# Mutating a nanobody against a MORN repeat variant

The target was a MORN repeat variant from Flavobacteriaceae.

Target sequence, possibly a single domain of the protein: MQQMPIQQHQFYIPTIKDTHEKFDIDRFQKNVKNERTIIEENNTIIEQIYFGGLLSHKEIIYYKNSPFRIIKLFYNNGNIQRKSVFFNYGNKGIEKGIWYEYDKEGKLIKETNYDEGYAFTWDDVLNYCVSNNIPITLGYQTTSTYDTSIERMHSKEFKRNVWKITYPDPTGVGTGKGFPLEVKILDGNTGKVLDTQKGGVLEPREN

Starting nanobody, numbered sequentially along the chain: QVQLQESGGGLVQAGGSLRLSCAASGNIFLLGYMGWYRQAPGKEREFVAAIVNFGQIIYADSVKGRFTISRDNAKNTVYLQMNSLKPEDTAVYYCASNFGRYWGQGTQVTVSS

Here is the predicted structure of the unmutated complex.
Amino acid sequence: MQQMPIQQHQFYIPTIKDTHEKFDIDRFQKNVKNERTIIEENNTIIEQIYFGGLLSHKEIIYYKNSPFRIIKLFYNNGNIQRKSVFFNYGNKGIEKGIWYEYDKEGKLIKETNYDEGYAFTWDDVLNYCVSNNIPITLGYQTTSTYDTSIERMHSKEFKRNVWKITYPDPTGVGTGKGFPLEVKILDGNTGKVLDTQKGGVLEPREN
Amino acid sequence: QVQLQESGGGLVQAGGSLRLSCAASGNIFLLGYMGWYRQAPGKEREFVAAIVNFGQIIYADSVKGRFTISRDNAKNTVYLQMNSLKPEDTAVYYCASNFGRYWGQGTQVTVSS
């Protein structure tokens, strides 16, 4: 049986660092409309949202060629509280990499490595998706049940960490009842395909 | 939200060519899937061609070798070059994003024998 070659994905992978940051309140206030502002730059969109209270501002950074977004939370004195990266399309956002949390004075107080236990990495999963024509939604878009969903969990059935990829059939035809879907379950450390599920549909929904 | 507009349809003799365009606008940073579908009178809508992710291309068997899909990312436009047209290619052609989450209005292609 002939194997398909593995294709390298070309998605931009945003990174975050454990450095101190301060929210630019003056820039926000010059652009704010209804407690929210959108800043468009060449390959990014930055959404900033005011909530009030101790964690007063949230910043979400979207990238033209990435399925990942950066989410930053800020204290009401402007200091960074948390920096995080999410894969945030499909049914639920999922964590990527090391997240950083700070106290109100700007001191780093916590690092959490969400990739621990998964030797088959996000890059490997994305390479798998490209090699298998599994579509990945990019940039600043509203979420949709038709978006590919990537999850990870400890599977009781397979007794190991797994990746679960739920995606529309790339040659499928949508109907009023929904769009054909497939599911792949991959070993979290080797990427071996443990299961393929067919016959489901992604149902359309109003946002 | 994404808005899609097809153009380039029309009447053409068998063996002829047409080029369809689908311009995308709205809140897009672009599209993990752009596809062409078609629907002839009294038939179900069927898949024609798609561009996935970074330019992986998929064709329906019935159009392979005759149709070419391409994309201009700077213009947010997808094209369908249709060559060697046959009467059975007669249909309304639809551009779709995200597997039919967003549809264009359709453009009529009529191929006379």
């Amino acid at each position: 049986m002939q194997q398909m070659p593995i294709q390298q994905h070309q998605f931009y992978i945003p990174t975050i660092k454990d450095t101190h940051e301060k929210f630019d309140i003056d820039r926000f206030q010059k652009n704010v409309k209804n407690e929210r502002t959108i800043i468009e730059e060449n390959n990014t969109i930055i959404e900033q949202i005011y909530f009030g209270g101790l964690l007063s501002h949230k910043e979400i950074i979207y990238y033209k060629n990435s399925p990942f977004r950066i989410i930053k939370l800020f204290y009401n004195n402007g200091n960074i509280q948390r920096k995080s990266v999410f894969f945030n399309y499909g049914n639920k956002g999922i964590e990527k990499g090391i997240w950083y949390e700070y106290d109100k004075e700007g001191k780093l107080i916590k690092e959490t490595n969400y990739d621990e236990g998964y030797a088959f990495t996000w890059d490997d999963v994305l390479n798998y998706c490209v090699s298998n024509n599994i579509p990945i939604t990019l940039g600043y878009q509203t979420t949709s049940t038709y978006d590919t969903s990537i999850e990870r969990m400890h599977s009781k059935e397979f007794k190991r960490n797994v990746w679960k990829i739920t995606y529309p059939d790339p040659t499928g035809v949508g109907t009023g009842k929904g769009f054909p879907l497939e599911v792949k379950i991959l070993d979290g450390n080797t990427g071996k395909v443990l299961d393929t599920q067919k016959g489901g549909v992604l149902e359309p929904r109003e946002n | 939200q994404v808005q899609l507009q097809e153009s380039g349809g029309g009447l053409v003799q068998a063996g002829g060519s047409l080029r369809l365009s689908c311009a995308a606008s709205g809140n897009i940073f672009l599209l993990g899937y752009m596809g062409w579908y078609r629907q002839a009178p009294g038939k179900e809508r069927e898949f024609v061609a798609a561009i996935v992710n970074f330019g992986q291309i998929i064709y329906a068997d019935s159009v392979k070798g005759r149709f070419t899909i391409s994309r201009d990312n700077a213009k947010n436009t997808v094209y369908l070059q249709m060559n060697s047209l046959k009467p059975e290619d007669t249909a309304v052609y639809y551009c779709a994003s995200n597997f039919g989450r967003y549809w264009g209005q359709g453009t009529q292609v009529t191929v006379s024998s």

Every structure and every verdict on binding below came from prediction, and none from measurement.

## L30I

The L30I variant was about as good a predicted binder as the starting design. L30, in CDR1, had used its backbone to hydrogen-bond with target Q141, whereas I30 packed against that residue. Trading one contact for another brought no clear gain, and the starting sequence remained the working design.

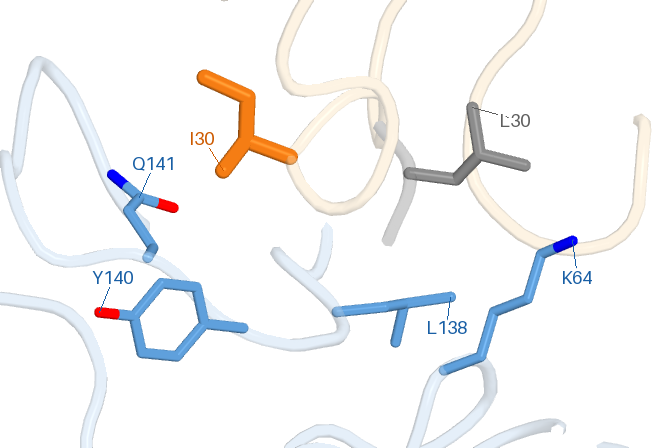
L30I, with the old side chain in gray, the new one in orange, and target K64, L138, Y140 and Q141 in blue. Each close-up shows one of several predicted models, with close polar atoms joined by dashes; the text goes by what most predictions agree on, which may be fewer bonds.

## I58Y

I58Y made a much poorer predicted binder and was dropped. In CDR2, I58 had rested against target N133 and P170. The variant could not be placed on the target with confidence, so its contacts were unknown. One plausible reading is that the long, rigid tyrosine did not fit a space suited to a compact aliphatic side chain.

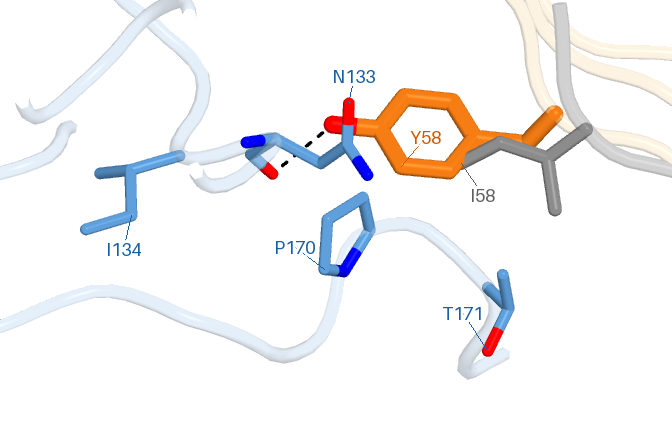
I58Y beside target N133, I134, P170 and T171.

## F99Y

With F99Y, the nanobody became a far poorer predicted binder. F99, in CDR3, had lain against target P135, P168, P170 and F179, a largely nonpolar patch of rings. No reliable pose emerged for the variant. Tyrosine adds only a hydroxyl, which may have been hard to accommodate on a surface with few hydrogen-bond partners.

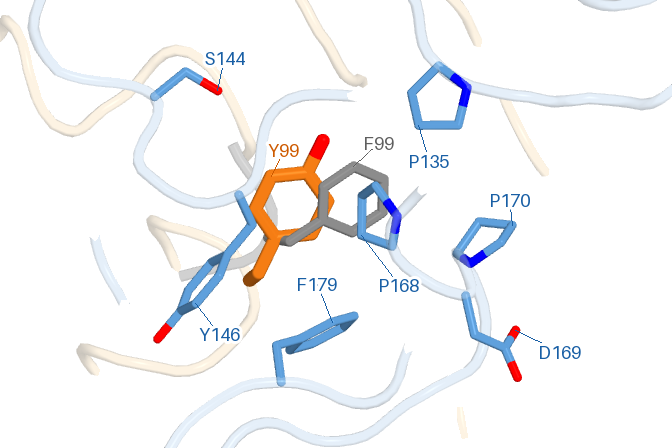
F99Y among target P135, Y146, P168, P170 and F179.

## F99L

F99L gave a poorer predicted binder than the working design, so F99 stayed. Leucine is nonpolar, but it lacks the flat face that phenylalanine had offered to the target's prolines and F179. Losing that ring with no other change may have left the patch less well covered, although the complex was too uncertain to confirm this.

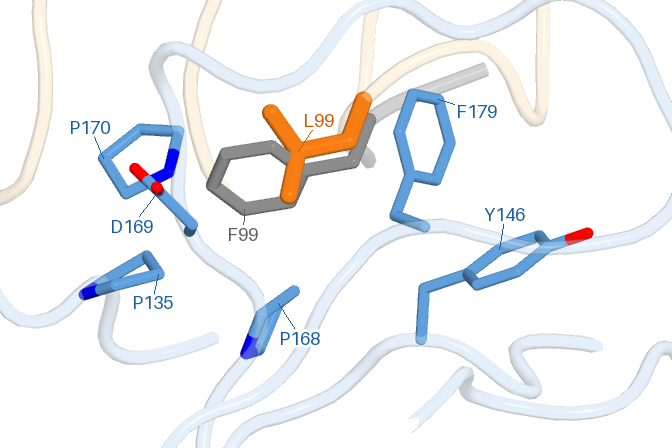
F99L with target P135, Y146, P168, P170 and F179.

## N53G

The CDR2 mutation N53G produced a poorer predicted binder and was not kept. N53 had hydrogen-bonded to the backbone of target I134 and I136 while touching P135. An asparagine amide can both donate and accept hydrogen bonds, making it a good partner for exposed backbone. The variant had no dependable pose, but removal of this amide was a likely cause.

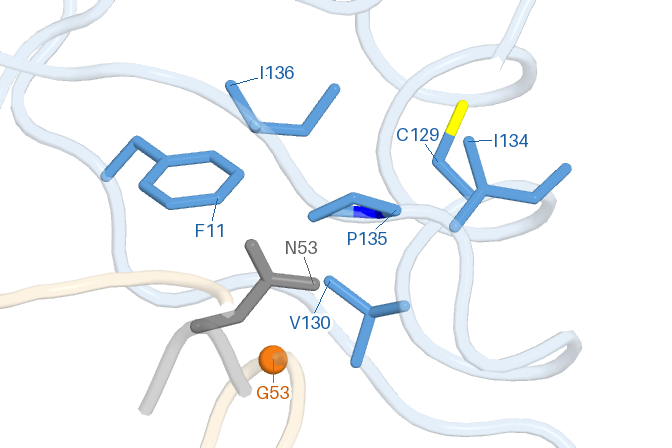
N53G near target F11, I134, P135 and I136.

## L31V+G32E+I58L

Together, L31V+G32E+I58L yielded a much poorer predicted binder. In CDR1, L31 had only grazed target Q141 and G32 had only grazed I136, while I58 in CDR2 had packed against target N133 and P170.

The new contacts could not be assigned. Replacing glycine with a larger, charged residue was chemically the most drastic step, but the three mutations could not be judged separately. None was carried forward.

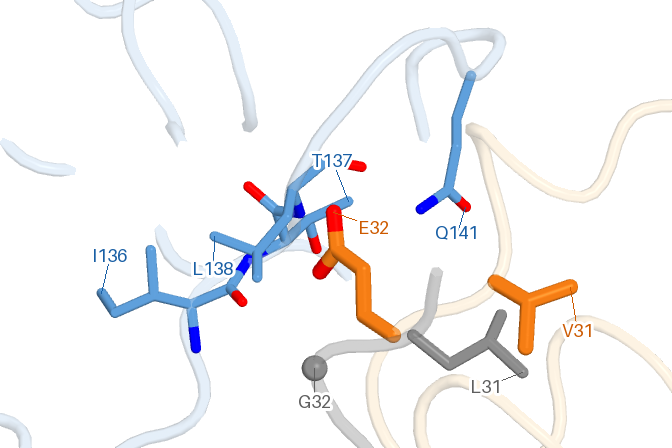
G32E and L31V, overlaid on the earlier design's pose, with target I136, T137, L138 and Q141.

## G32L+N98Y+R101L

G32L+N98Y+R101L was a far poorer predicted binder than the working design and was discarded. All three original residues had made only marginal contact: G32 with target I136, and in CDR3, N98 with target Y146 and R101 with target T143 and S144.

Added bulk at 32 or 98, or the lost charge at 101, could have been responsible, and there was no trustworthy pose to distinguish them. Light contact does not guarantee that a position has room for a new side chain.

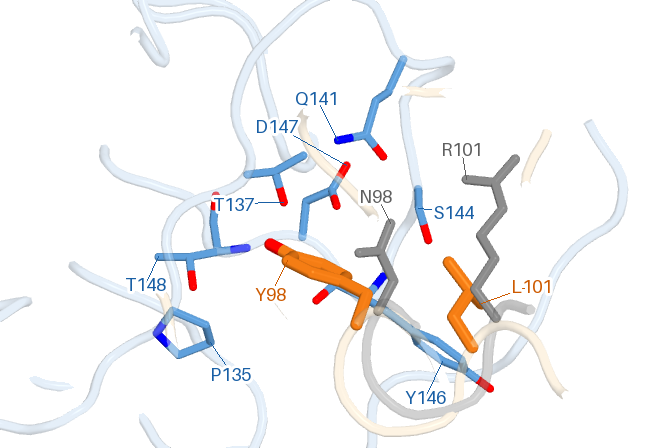
N98Y and R101L, superimposed on the earlier design's pose, near target T137, Q141, S144, Y146 and D147.

## F29D

A poorer predicted binder resulted from F29D, and the working design was unchanged. This CDR1 phenylalanine had packed against target I45, K64, G139 and Y140. Aspartate might in principle pair with the lysine, but the variant had no convincing placement to support that. A short, charged group probably could not replace the ring's broad nonpolar contact.

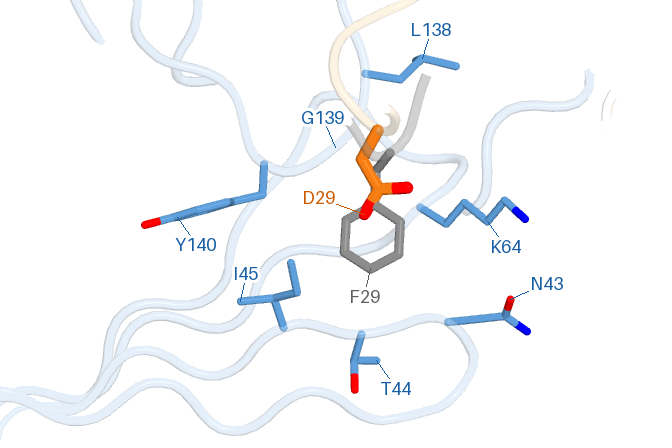
F29D, laid onto the earlier design's pose, with target I45, K64, G139 and Y140.

## Q56N

Q56N made a better predicted binder and became the working design. Q56, in CDR2, had packed against target V130 and hydrogen-bonded to its backbone. N56 gave up the packing but kept the backbone bond, and it added hydrogen bonds to target Q7 and N133. Elsewhere, binder Y33 came to rest on target P170.

Asparagine carries the same amide as glutamine on a chain one carbon shorter. The shorter reach apparently placed that group better among its polar partners.

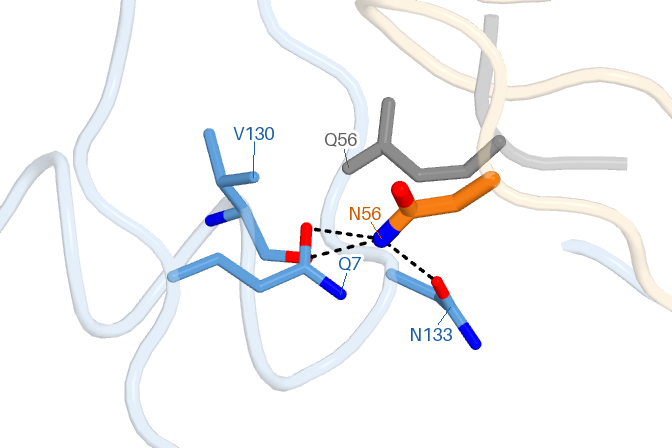
Q56N with target Q7, V130 and N133.

## L30G

Adding L30G to the Q56N design made it neither a better nor a poorer predicted binder. L30 had only brushed target L138, and G30 formed a backbone-to-backbone hydrogen bond with it. Since isoleucine and glycine were both tolerated, the side chain here seemed to matter little. The working design kept L30.

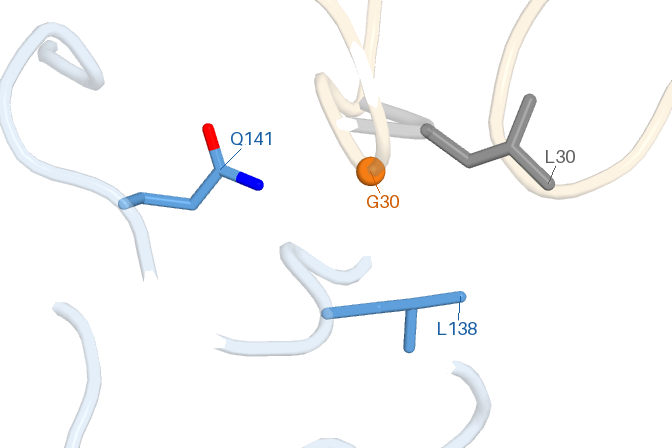
L30G beside target L138 and Q141.

## G32R+N98E+F99N

The G32R+N98E+F99N variant was a much poorer predicted binder and was set aside. G32 had lain in light contact with target P135, I136 and T137, as had N98 with the target loop from S144 to D147. F99 had packed against target P135, Y146, P168, P170 and F179.

The variant's position on the target was uncertain. It introduced two charged residues and swapped a nonpolar ring for a polar amide, and any of these changes could have contributed.

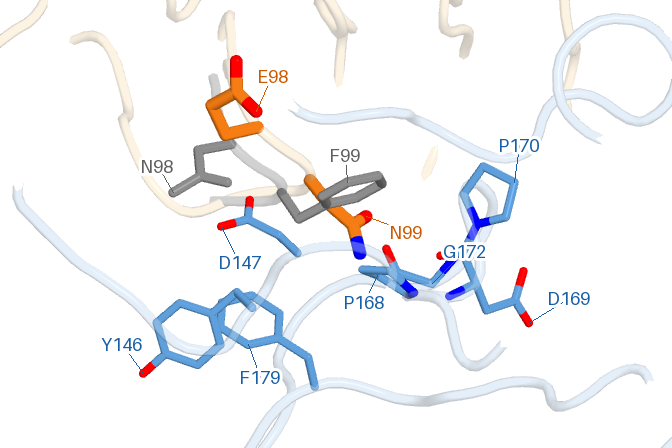
F99N and N98E near target Y146, D147, P168, P170 and F179.

## L31F+F54L+F99V

L31F+F54L+F99V gave a better predicted binder, and all three mutations entered the working design. L31 had grazed target T137, while F31 made no consistent target contact. In CDR2, F54 had packed against target H9, Q10, F11 and V130, whereas L54 met F11 and L138. V99 kept the contacts with target P135, P168, P170 and F179 but lost Y146.

Other contacts moved too. The hydrogen bond from framework Y37 switched from the backbone of target G172 to that of P170. Binder F29 gained packing against target I45, as did binder E44 against target T175, while binder I58 lost target P170.

No single mutation could be credited, and the contacts did not clearly explain the gain. Given the F99L result, valine may have suited the site better than leucine, or it may have depended on the other changes now present. In this setting, at least, position 99 did not need a ring.

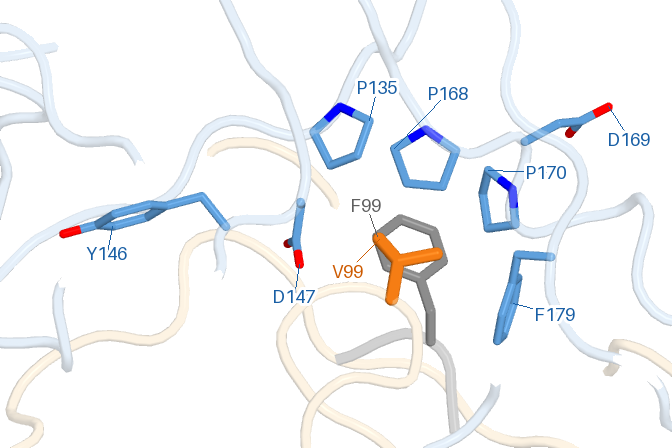
F99V among target P135, Y146, P168, P170 and F179.

## R101A

R101A left the nanobody a comparable predicted binder and was not adopted. The arginine had made only glancing contact with target T142 and S144, and the alanine packed against target Y146. The long, positively charged side chain therefore appeared dispensable in this design.

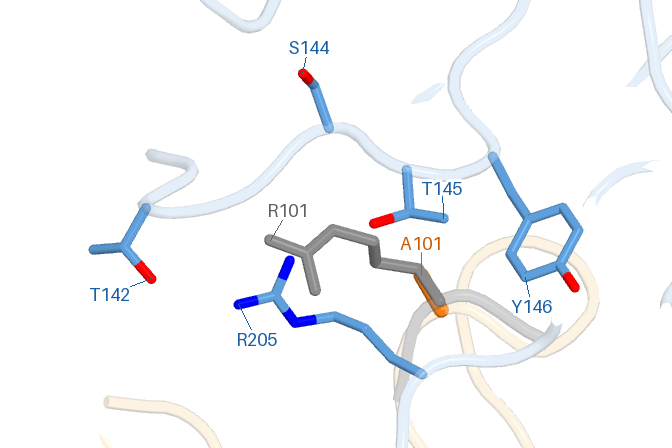
R101A near target T142, S144, T145 and Y146.

## Y33F

With Y33F in CDR1, the nanobody became a better predicted binder, and the mutation was carried forward. Y33 had packed against target P170 alone. The pose shifted, and F33 covered target P135, P168, P170 and F179. Removing the hydroxyl probably let the ring settle further into this nonpolar patch, echoing in reverse the F99Y result.

Binder V99 lost its packing against target P135 and P168, suggesting that F33 had taken over part of its role, and binder N98 lost a hydrogen bond to target Q141. Meanwhile, binder L30 gained packing and a backbone-to-backbone hydrogen bond with target L138, and framework F47 reached target P170.

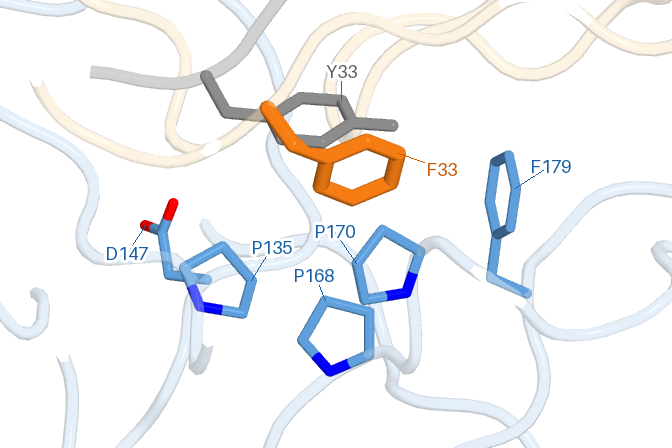
Y33F with target P135, P168, P170 and F179.

## F33L

F33L turned the working design into a far poorer predicted binder, so F33 was retained. Of the patch that the ring had covered, leucine touched only target P170. Binder F47 also lost target P170, and binder A96 lost target F179.

New packing of binder V99 against target P168 and F179, and of binder N27 against target Y140, did not compensate. Hydrophobicity alone seemed insufficient here, perhaps because proline rings stack particularly well on a flat aromatic face.

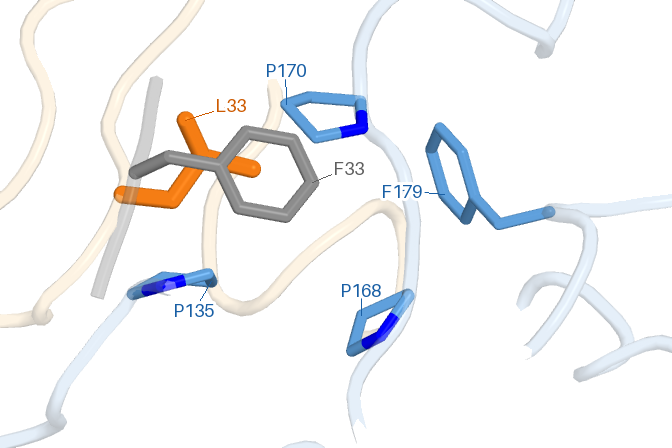
F33L beside target P135, P168, P170 and F179.

## G32L

On its own, G32L made a much poorer predicted binder and was rejected. Glycine had scarcely touched target P135, I136 and T137, whereas leucine packed against I136 and T137. However, binder N98 lost its hydrogen bond to target T137, and binder L30 exchanged its backbone bond with target L138 for one with Q141.

The added side chain may have crowded this target loop or altered the shape of CDR1. Either would be consistent with the earlier combinations that replaced G32. A residue can gain contacts of its own while costing its neighbours more valuable ones.

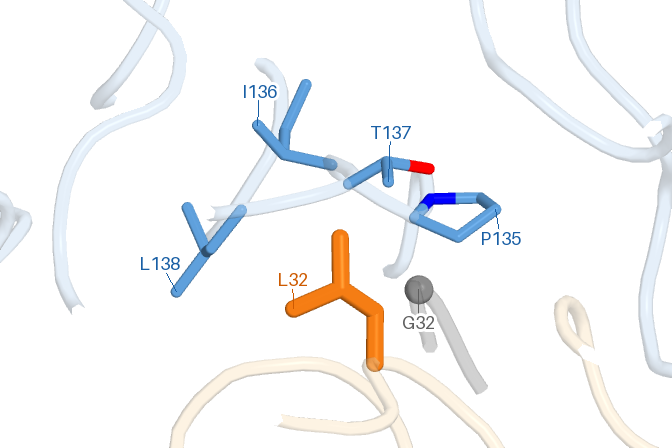
G32L with target P135, I136, T137 and L138.

## The final design

The best design carried L31F+Y33F+F54L+Q56N+F99V. It was a far better predicted binder than the starting nanobody, and its interface was modelled with confidence.

Final sequence: QVQLQESGGGLVQAGGSLRLSCAASGNIFLFGFMGWYRQAPGKEREFVAAIVNLGNIIYADSVKGRFTISRDNAKNTVYLQMNSLKPEDTAVYYCASNVGRYWGQGTQVTVSS

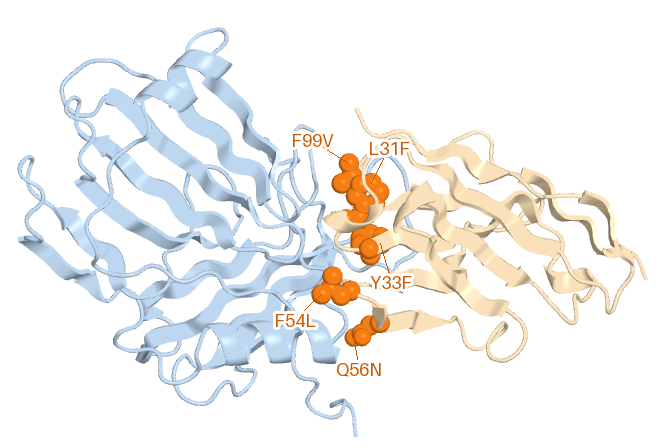
The whole final complex, with the target in pale blue, the binder in pale orange and the side chains that differ from the start as orange spheres.

## What this target wants from a binder

The predictions favored nonpolar cover for target P135, P168, P170 and F179. In the final binder, F33 provided it, supported by A96 and framework Y37, F47 and W103. Phenylalanine outperformed both tyrosine and leucine at position 33, as it had at 99 in the starting design. Valine at 99 and leucine at 54, the latter beside target Q10 and F11, were supported only as part of a combination with L31F.

They also favored short amides in CDR2, with N53 bonding to the backbone of target I134 and I136, and N56 to target Q7, N133 and the V130 backbone. Binder N98 added hydrogen bonds to target T137 and the Y146 backbone, though it was never mutated alone. Phenylalanine was preferred to aspartate at binder position 29, and isoleucine to tyrosine at 58, while positions 30 and 101 tolerated the single mutations tried.

The changes to avoid, on these predictions, were adding bulk at binder G32, removing the N53 amide, and presenting a polar group to the target's proline-rich patch.